# Side-chain replacements in a minibinder for a fungal peptidylprolyl isomerase

The target is a peptidylprolyl isomerase from Dikarya: MSAPATTQIEVLQEGDGKTFPKIGDLVTIHYTGTLENGKKFDSSRDRGKPFQCTIGVGQVIKGWDTGIPKLSLGSRSKLTIPGHEAYGPRGFPGLIPPNATLIFDVELIGIN

The starting design is a 79-residue minibinder: QKKENLNLILILISAAEIAGLSKRTIKKLKKARKAYKKNGYFSKKEKKILFDSIDEVELRPVLGPGDILDKFRKVLKSQ

Here is the predicted structure of the unmutated complex.
Amino acid sequence: MSAPATTQIEVLQEGDGKTFPKIGDLVTIHYTGTLENGKKFDSSRDRGKPFQCTIGVGQVIKGWDTGIPKLSLGSRSKLTIPGHEAYGPRGFPGLIPPNATLIFDVELIGIN
Amino acid sequence: QKKENLNLILILISAAEIAGLSKRTIKKLKKARKAYKKNGYFSKKEKKILFDSIDEVELRPVLGPGDILDKFRKVLKSQ
């Protein structure tokens, strides 16, 4: 399967369908990140502590900034993020290869 | 273990660049990796640079390093 042109979202479990993050919101997220071959590179679930970031402002990869605001509170979704919306040609040396498509299983636990 | 530790430093350097740590700090981290590759151990000064950099990276929301930085702390403490 070839990489998508832009970040794709597959809803695995519906949220409330009405509360969505806005640009600048603090989001609280559990996630598991894998490469296309299934290798896990990161997981907040393994740490038992959710990840927090300010969304929509370039604090995190573009695929999160564009994708997370489309998720309603409480949802669990699969984000398939092409390399140019993730870490691009540089990758994350030691962890993520150049131009890698990243797959995130994302659970939106909190907004603000 | 030497190869694994070299990769842990590489991950820290990459995280530091993404997190926007100073060019001076990144240069010190790269020098510490080169020294470790040659010597197989970290000096006390290098350990402090590594610990301080891990702490600074963890103040910023960086996707990717997961609990790998906590693992690196354990390695540094064990030496």
């Amino acid at each position: 399967m070839s990489a998508p042109a832009t970040t794709q979202i597959e809803v695995l479990q519906e949220g409330d369908g009405k509360t969505f993050p806005k640009i600048g919101d603090l989001v609280t997220i559990h996630y598991t990140g894998t490469l296309e071959n299934g290798k896990k590179f990161d997981s907040s679930r393994d740490r038992g502590k959710p990840f927090q970031c300010t969304i929509g402002v370039g604090q995190v990869i573009k695929g999160w900034d564009t994708g997370i605001p489309k998720l309603s509170l409480g949802s669990r979704s699969k984000l398939t993020i092409p390399g140019h919306e993730a870490y691009g040609p540089r990758g994350f040396p030691g962890l993520i290869p150049p131009n890698a498509t990243l797959i995130f299983d994302v659970e939106l636990i909190g907004i603000n | 273990q030497k190869k694994e530790n070299l990769n842990l430093i590489l991950i820290l350097i990459s995280a530091a660049e993404i997190a926007g740590l100073s060019k001076r700090t990144i240069k010190k981290l790269k020098k510490a990796r080169k020294a470790y590759k040659k010597n197989g151990y970290f000096s006390k000064k290098e350990k402090k640079i590594l610990f301080d950099s891990i702490d600074e990276v963890e103040l910023r929301p960086v996707l990717g390093p997961g609990d790998i930085l906590d693992k690196f702390r354990k390695v540094l403490k064990s030496q």

The target's site includes a hydrophobic pocket lined by Tyr31, Phe51, Val60, Ile61, Trp64 and Phe104. Beside it lie a loop running from Tyr87 to Leu95 and a polar rim of Asp42, Ser43, Asp46 and Arg47. The binder lays its first helix along that target loop, while its own loop, around residues 61 to 65, enters the pocket and leads into its fourth helix at the rim.

All structures and outcomes here are computed predictions, not measurements. Each variant is compared with the parent sequence, meaning the best design up to that point.

## Variant 1

Problem: The binder takes valine in place of Ile26, a second-helix residue with no lasting target contact. How does it fare?

Solution: The calculation favors it, and Val26 joins the parent sequence. Valine also stays clear of the target, but binder Ile11 now meets target Leu95, and binder Asp67 lies near the like-charged target Asp42. Any benefit is probably indirect, perhaps through the packing of the binder's helices.

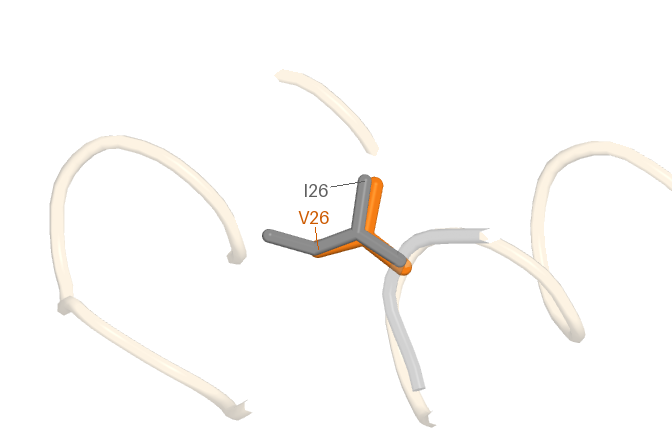
Valine (orange) in place of Ile26 (gray), with no target residue (blue in these close-ups) near enough to be drawn. Dashes in these pictures mark polar contacts in a single prediction; the text goes by what most predictions agree on, which may be fewer bonds.

## Variant 2

Problem: Binder Ile11, in the first helix, rests on target Gly94 and Leu95. Binder Asp67, in the fourth, forms a salt bridge with target Arg47 and a hydrogen bond to the Ser43 backbone, close to Asp42 and Asp46. What follows from leucine in place of Ile11 and glutamate in place of Asp67?

Solution: The pair is strongly disfavored, and no reliable binding pose is predicted. Both replacements preserve chemical character, which suggests a problem of shape or reach, but neither can be blamed individually.

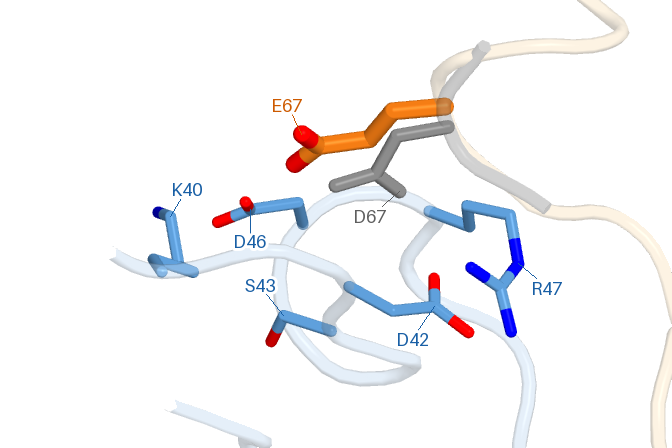
Glutamate in place of Asp67, overlaid on the parent's pose near target Asp42, Ser43, Asp46 and Arg47.

## Variant 3

Problem: In the binder's first helix, Ser14 touches target Phe92 and Pro93 and hydrogen-bonds to the Pro93 backbone, while binder Ala15 also meets that phenylalanine. What happens with valine in place of Ser14 and leucine in place of Ala15?

Solution: The calculation disfavors this variant heavily and cannot place it with confidence. Added bulk may crowd the target loop, and valine lacks serine's hydroxyl, but these effects are not separated.

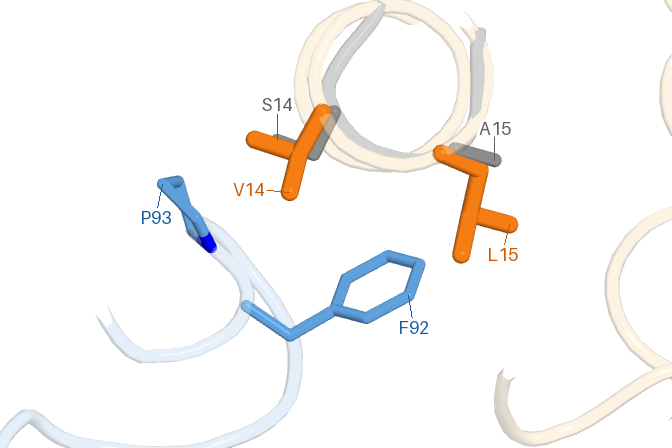
Valine in place of Ser14 and leucine in place of Ala15, overlaid on the parent's pose beside target Phe92 and Pro93.

## Variant 4

Problem: Val62, in the binder's loop, leans against target Phe92. What is the effect of alanine in place of Val62?

Solution: It is disfavored by a wide margin. Ala62 only grazes target Tyr87, although binder Leu63 now reaches target Phe104. Valine's branched side chain probably supplies hydrophobic cover for the target's Phe92 ring that a methyl group cannot.

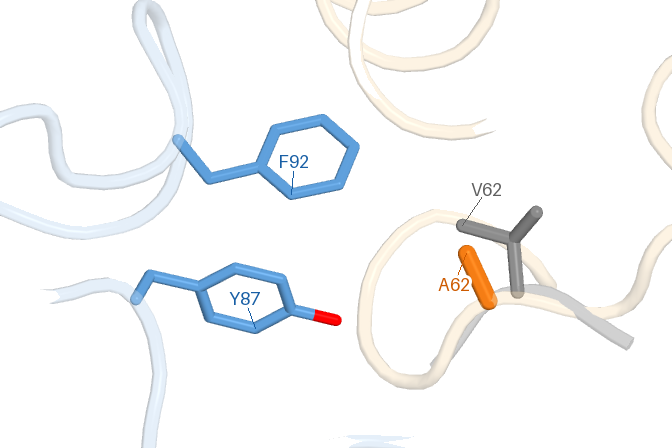
Alanine in place of Val62, with target Tyr87 and Phe92.

## Variant 5

Problem: Leu63, in the binder's loop, sits among target Tyr31, Phe51, Val60, Ile61 and Trp64, and its backbone hydrogen-bonds to target Tyr87. How does lysine in place of Leu63 compare?

Solution: Lysine is strongly disfavored, leaving no dependable pose. The likely cost is burying a charged amino group, stripped of its water, in a largely nonpolar pocket.

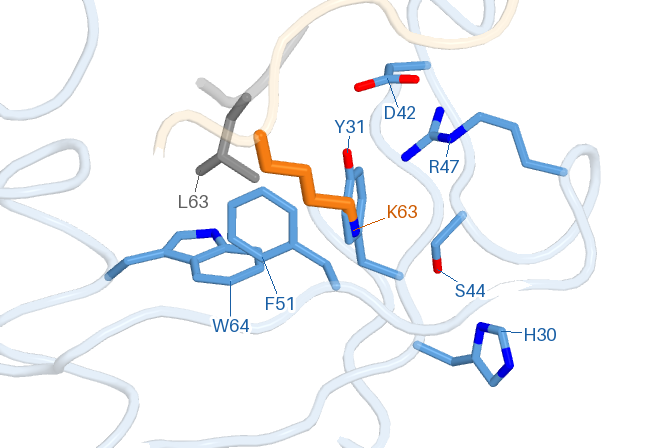
Lysine in place of Leu63, overlaid on the parent's pose among target residues including Tyr31, Asp42, Phe51 and Trp64.

## Variant 6

Problem: Ile68, in the binder's fourth helix, just brushes target Leu95. What does alanine in place of Ile68 do?

Solution: This replacement is favored by the calculation and is carried forward. Ala68 has no persistent target contact. Elsewhere, binder Asn7 settles against target Gly94, binder Leu63 reaches target Phe104, and the binder's Gly66 backbone bonds to target Asp42, while binder Pro61 leaves target Gln59. Removing bulk may let the neighboring loop seat more deeply.

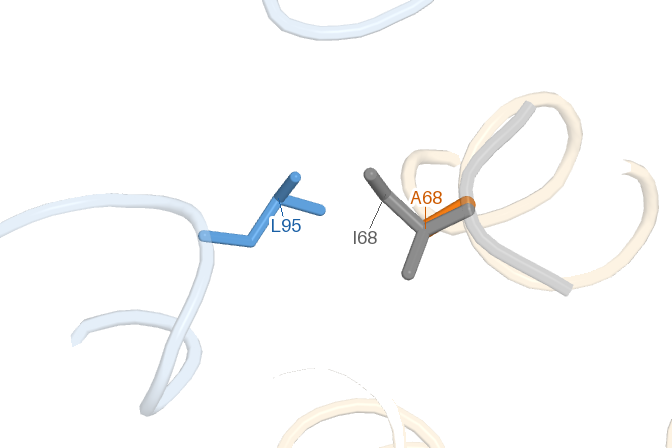
Alanine in place of Ile68, with target Leu95.

## Variant 7

Problem: Gly66 opens the binder's fourth helix and makes a backbone hydrogen bond to target Asp42. What comes of serine in place of Gly66?

Solution: The calculation sharply disfavors serine and finds no convincing pose. There may be no room for a side chain against the rim, or the backbone may need a conformation that glycine adopts most easily.

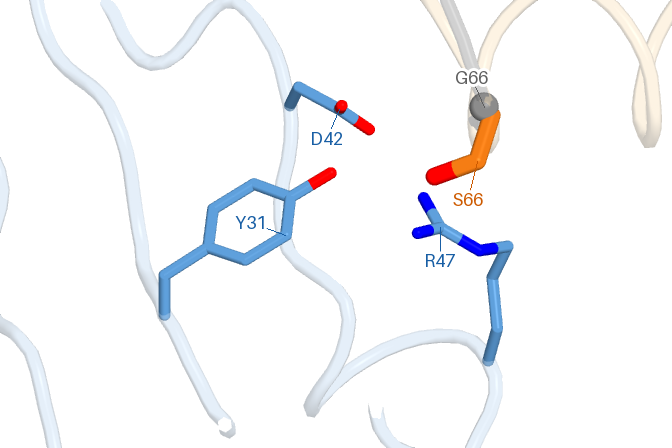
Serine in place of Gly66, overlaid on the parent's pose near target Tyr31, Asp42 and Arg47.

## Variant 8

Problem: Binder Ser14 lies against target Phe92 and Pro93, hydrogen-bonded to the proline's backbone. How does arginine in place of Ser14 fare?

Solution: It is heavily disfavored, and its placement on the target is uncertain. Together with variant 3, this suggests that the first helix approaches the target loop closely here and suits a small hydrogen-bond donor.

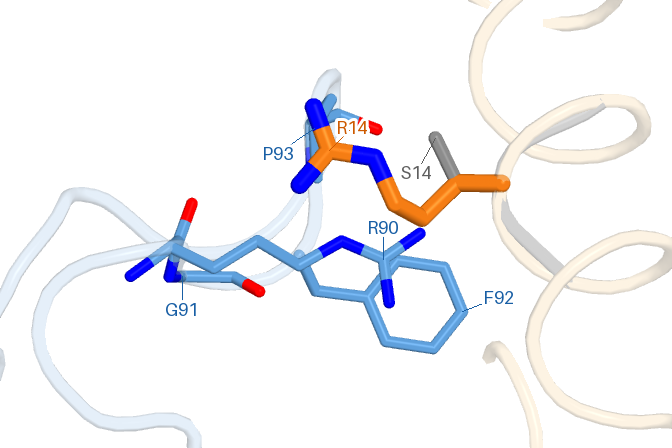
Arginine in place of Ser14, overlaid on the parent's pose beside target Arg90, Gly91, Phe92 and Pro93.

## Variant 9

Problem: Pro65, in the binder's loop, contacts target Phe92. What is the result of alanine in place of Pro65?

Solution: The calculation is about indifferent, so the parent sequence stands. Ala65 still touches target Phe92, and binder Asp70 comes against target Arg47. Proline's ring appears dispensable when a methyl group maintains the contact.

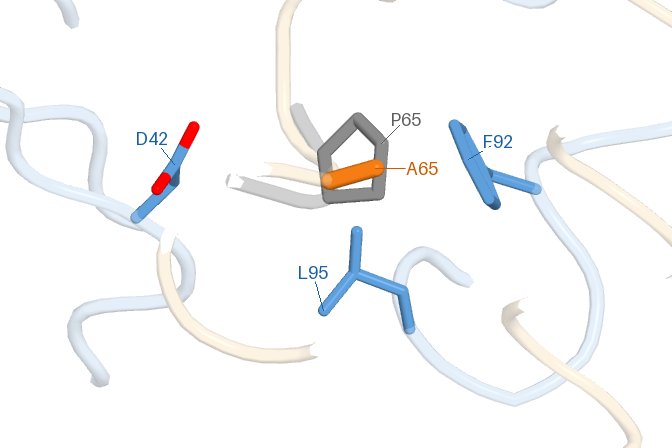
Alanine in place of Pro65, with target Asp42, Phe92 and Leu95.

## Variant 10

Problem: Binder Asp67 hydrogen-bonds with target Asp42 and Ser43 and pairs with Arg47, but sits near the negative charges of target Asp42 and Asp46. What happens with asparagine in place of Asp67?

Solution: It is neither favored nor disfavored, and is not kept. Asn67 retains the backbone bond to target Asp42 and hydrogen-bonds to target Asp46 and Arg47, with binder Asp70 also touching that arginine. Relief from repulsion may roughly offset the lost salt bridge.

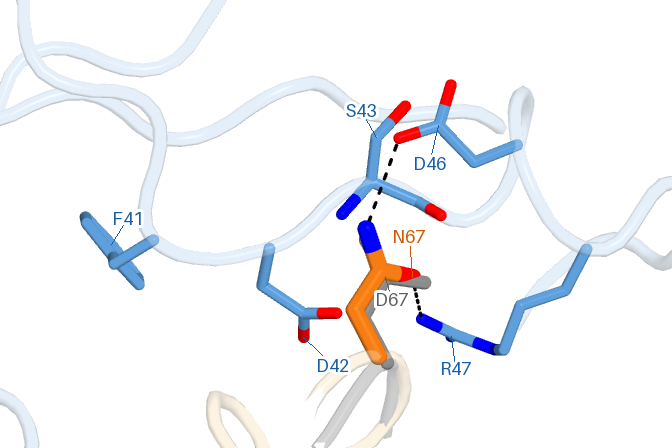
Asparagine in place of Asp67, with target Phe41, Asp42, Ser43, Asp46 and Arg47.

## Variant 11

Problem: Ile49, in the binder's third helix, has no sustained contact with the target. How does leucine in place of Ile49 compare?

Solution: The calculation strongly disfavors it. Leu49 is also away from the interface, yet binder Asp67 loses its packing against target Asp42 and Ser43 and its bond to the Ser43 backbone. Different branching may disturb the binder's internal packing, though the contacts do not show how.

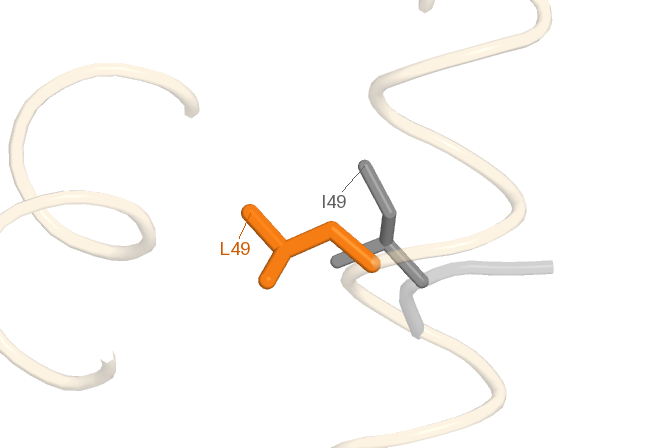
Leucine in place of Ile49, with no target residue close enough to be drawn.

## Variant 12

Problem: Binder Leu63 now fills the target pocket as far as Phe104, with its backbone bonded to target Tyr87. What does phenylalanine in place of Leu63 do?

Solution: It is disfavored by a large margin. Phe63 keeps the same partners, but binder Pro61 leaves target Phe51, and binder Gly64 and Gly66 lose their backbone bonds to target Asp42. The larger, rigid ring seems to fit only by displacing the surrounding loop.

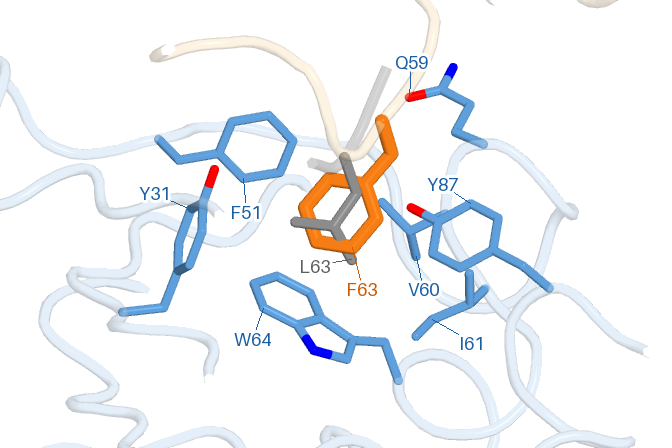
Phenylalanine in place of Leu63, among target residues including Tyr31, Phe51, Val60, Ile61, Trp64 and Tyr87.

## Variant 13

Problem: Leu10, in the binder's first helix, covers target Pro93 and Gly94. What follows from alanine in place of Leu10?

Solution: Alanine is strongly disfavored, and no trustworthy pose emerges. Leucine's nonpolar surface probably helps hold the helix against a part of the target loop that alanine is too short to reach.

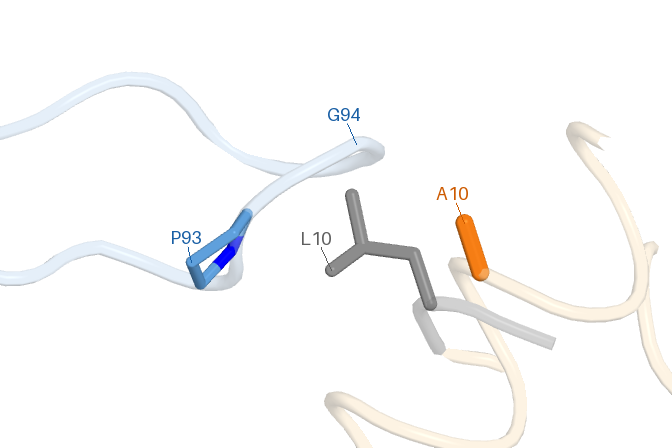
Alanine in place of Leu10, overlaid on the parent's pose beside target Pro93 and Gly94.

## Variant 14

Problem: In the binder's loop, Pro61 touches target Phe51 and Pro65 touches target Phe92. What happens with lysine in place of Pro61 and alanine in place of Pro65?

Solution: The calculation favors the pair, and both enter the parent sequence. Lys61 hydrogen-bonds to the backbone of target Gln52 and lies along target Gln59. Ala65 stays against target Phe92 and adds a backbone bond to target Asp42, plausibly through the amide hydrogen that proline lacks. Since Ala65 alone is neutral in variant 9, the gain probably depends on Lys61, alone or in concert with it.

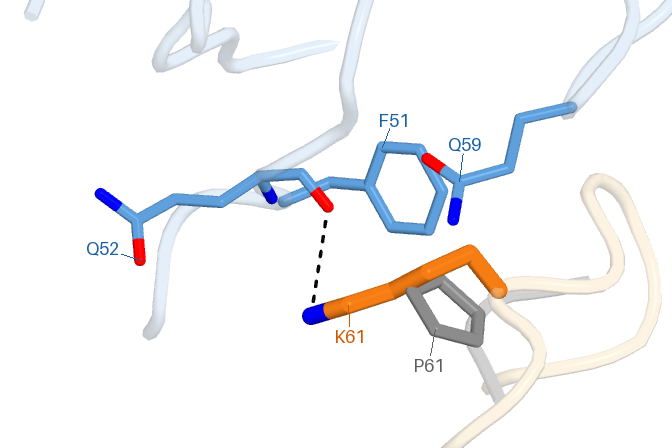
Lysine in place of Pro61, with target Phe51, Gln52 and Gln59.

## Variant 15

Problem: Arg33, in the binder's second helix, makes no regular target contact. How does lysine in place of Arg33 fare?

Solution: The calculation shows no real preference, and Arg33 stays. Lys33 likewise remains off the interface, so exchanging one positive side chain for another presumably alters little.

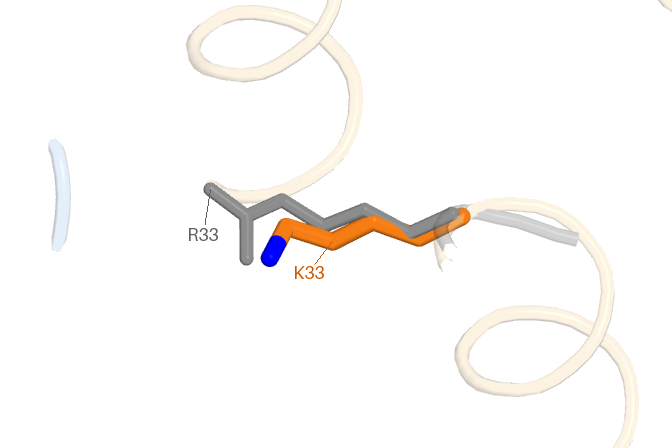
Lysine in place of Arg33, with no target residue near enough to appear.

## Variant 16

Problem: In the binder's first helix, Ile11 contacts target Gly94 and Leu95, and Glu17 forms a salt bridge with target Arg90. What comes of leucine in place of Ile11 and glutamine in place of Glu17?

Solution: Together they are heavily disfavored. Leu11 keeps its neighbors and adds target Phe92, but Gln17 scarcely reaches target Arg90, and binder Ala65 loses its bond to target Asp42. The missing salt bridge is a plausible cause. However, Leu11 also appears in the disfavored variant 2, and neither replacement is tested alone.

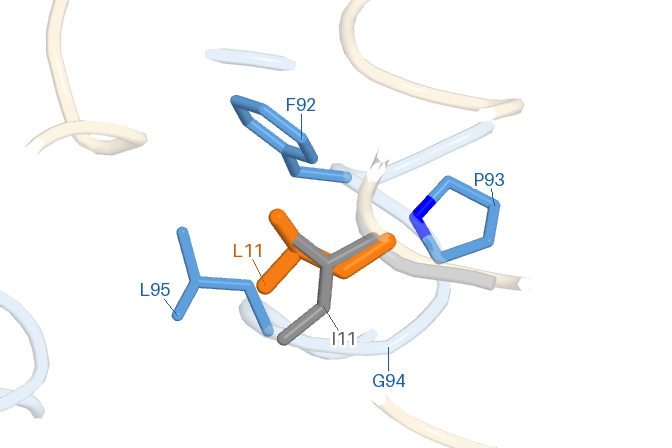
Leucine in place of Ile11, with target Phe92, Pro93, Gly94 and Leu95.

## Variant 17

Problem: Ala65, in the binder's loop, touches target Phe92 and bonds through its backbone to target Asp42. What is the effect of isoleucine in place of Ala65?

Solution: Isoleucine is disfavored by the calculation. It preserves those contacts, but binder Gly64 loses its backbone bond to target Asp42. Compact proline and alanine both fit here, so a bulkier, branched side chain may distort the turn.

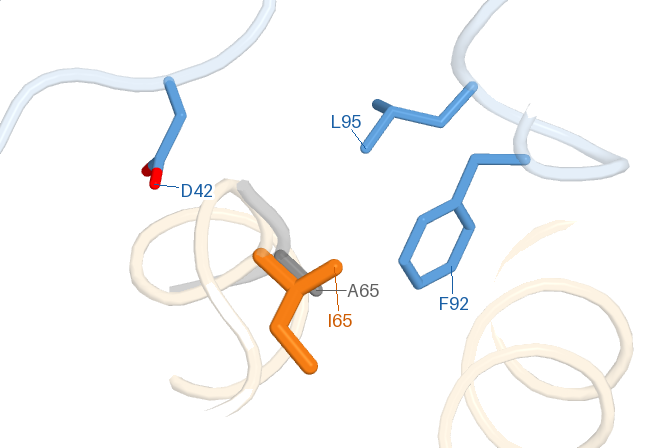
Isoleucine in place of Ala65, with target Asp42, Phe92 and Leu95.

## Variant 18

Problem: Binder Lys61 engages target Gln52 and Gln59, while binder Asp67 bonds with target Asp42, Ser43 and Arg47. What results from glutamine in place of Lys61 and asparagine in place of Asp67?

Solution: The calculation strongly disfavors the combination, and the binder shifts on the target. Gln61 only skims target Phe41, Asp42 and Leu95, and Asn67 moves against target Tyr87. Binder Ile18 leaves target Tyr87, binder Leu63 leaves target Phe104, and binder Ala65 loses its bond to target Asp42. The neutral result for Asn67 in variant 10 points toward the loss of Lys61, but that comparison uses an earlier parent sequence, and a joint effect remains possible.

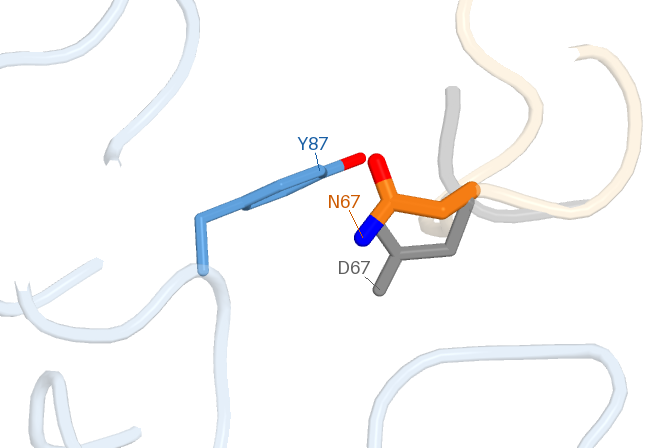
Asparagine in place of Asp67 beside target Tyr87, with the parent binder overlaid on the new pose.

## The resulting design

The best design overall is variant 14: QKKENLNLILILISAAEIAGLSKRTVKKLKKARKAYKKNGYFSKKEKKILFDSIDEVELRKVLGAGDALDKFRKVLKSQ

It carries valine in place of Ile26, lysine in place of Pro61, alanine in place of Pro65 and alanine in place of Ile68. The calculation strongly favors it over the starting design and predicts its interface with confidence.

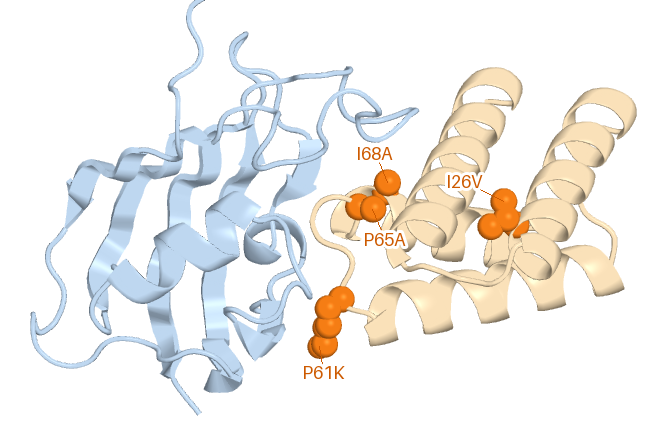
The whole final complex, with the target pale blue, the binder pale orange and the side chains that differ from the start as orange spheres.

## What this target wants from a binder

At the pocket, the predictions favor leucine at binder position 63 over charged lysine or larger phenylalanine. Around it they favor Val62 against target Phe92 and Lys61 reaching target Gln52 and Gln59. A compact binder turn of Gly64, Ala65 and Gly66 offers its backbone to target Asp42, and added bulk at 65 or 66 is disfavored. Binder position 67 meets target Arg47 with aspartate, or about equally well with asparagine when that replacement is made alone.

Along the target loop, the predictions favor a substantial hydrophobic side chain at binder position 10 and a small hydrogen-bonding serine at 14. Binder Ile11, Ala15 and Glu17, the partner of target Arg90, seem worth keeping, though that evidence comes only from paired replacements. Binder Asn7 and Ile18 also contact this loop but are untested.

Outside the main contacts, the predictions favor the smaller Val26 and Ala68 in the binder, along with the original Ile49. Above all, they argue against burying charge in the pocket, crowding the close approaches to target Asp42 and Pro93, and trimming the hydrophobic side chains at binder positions 10 and 62.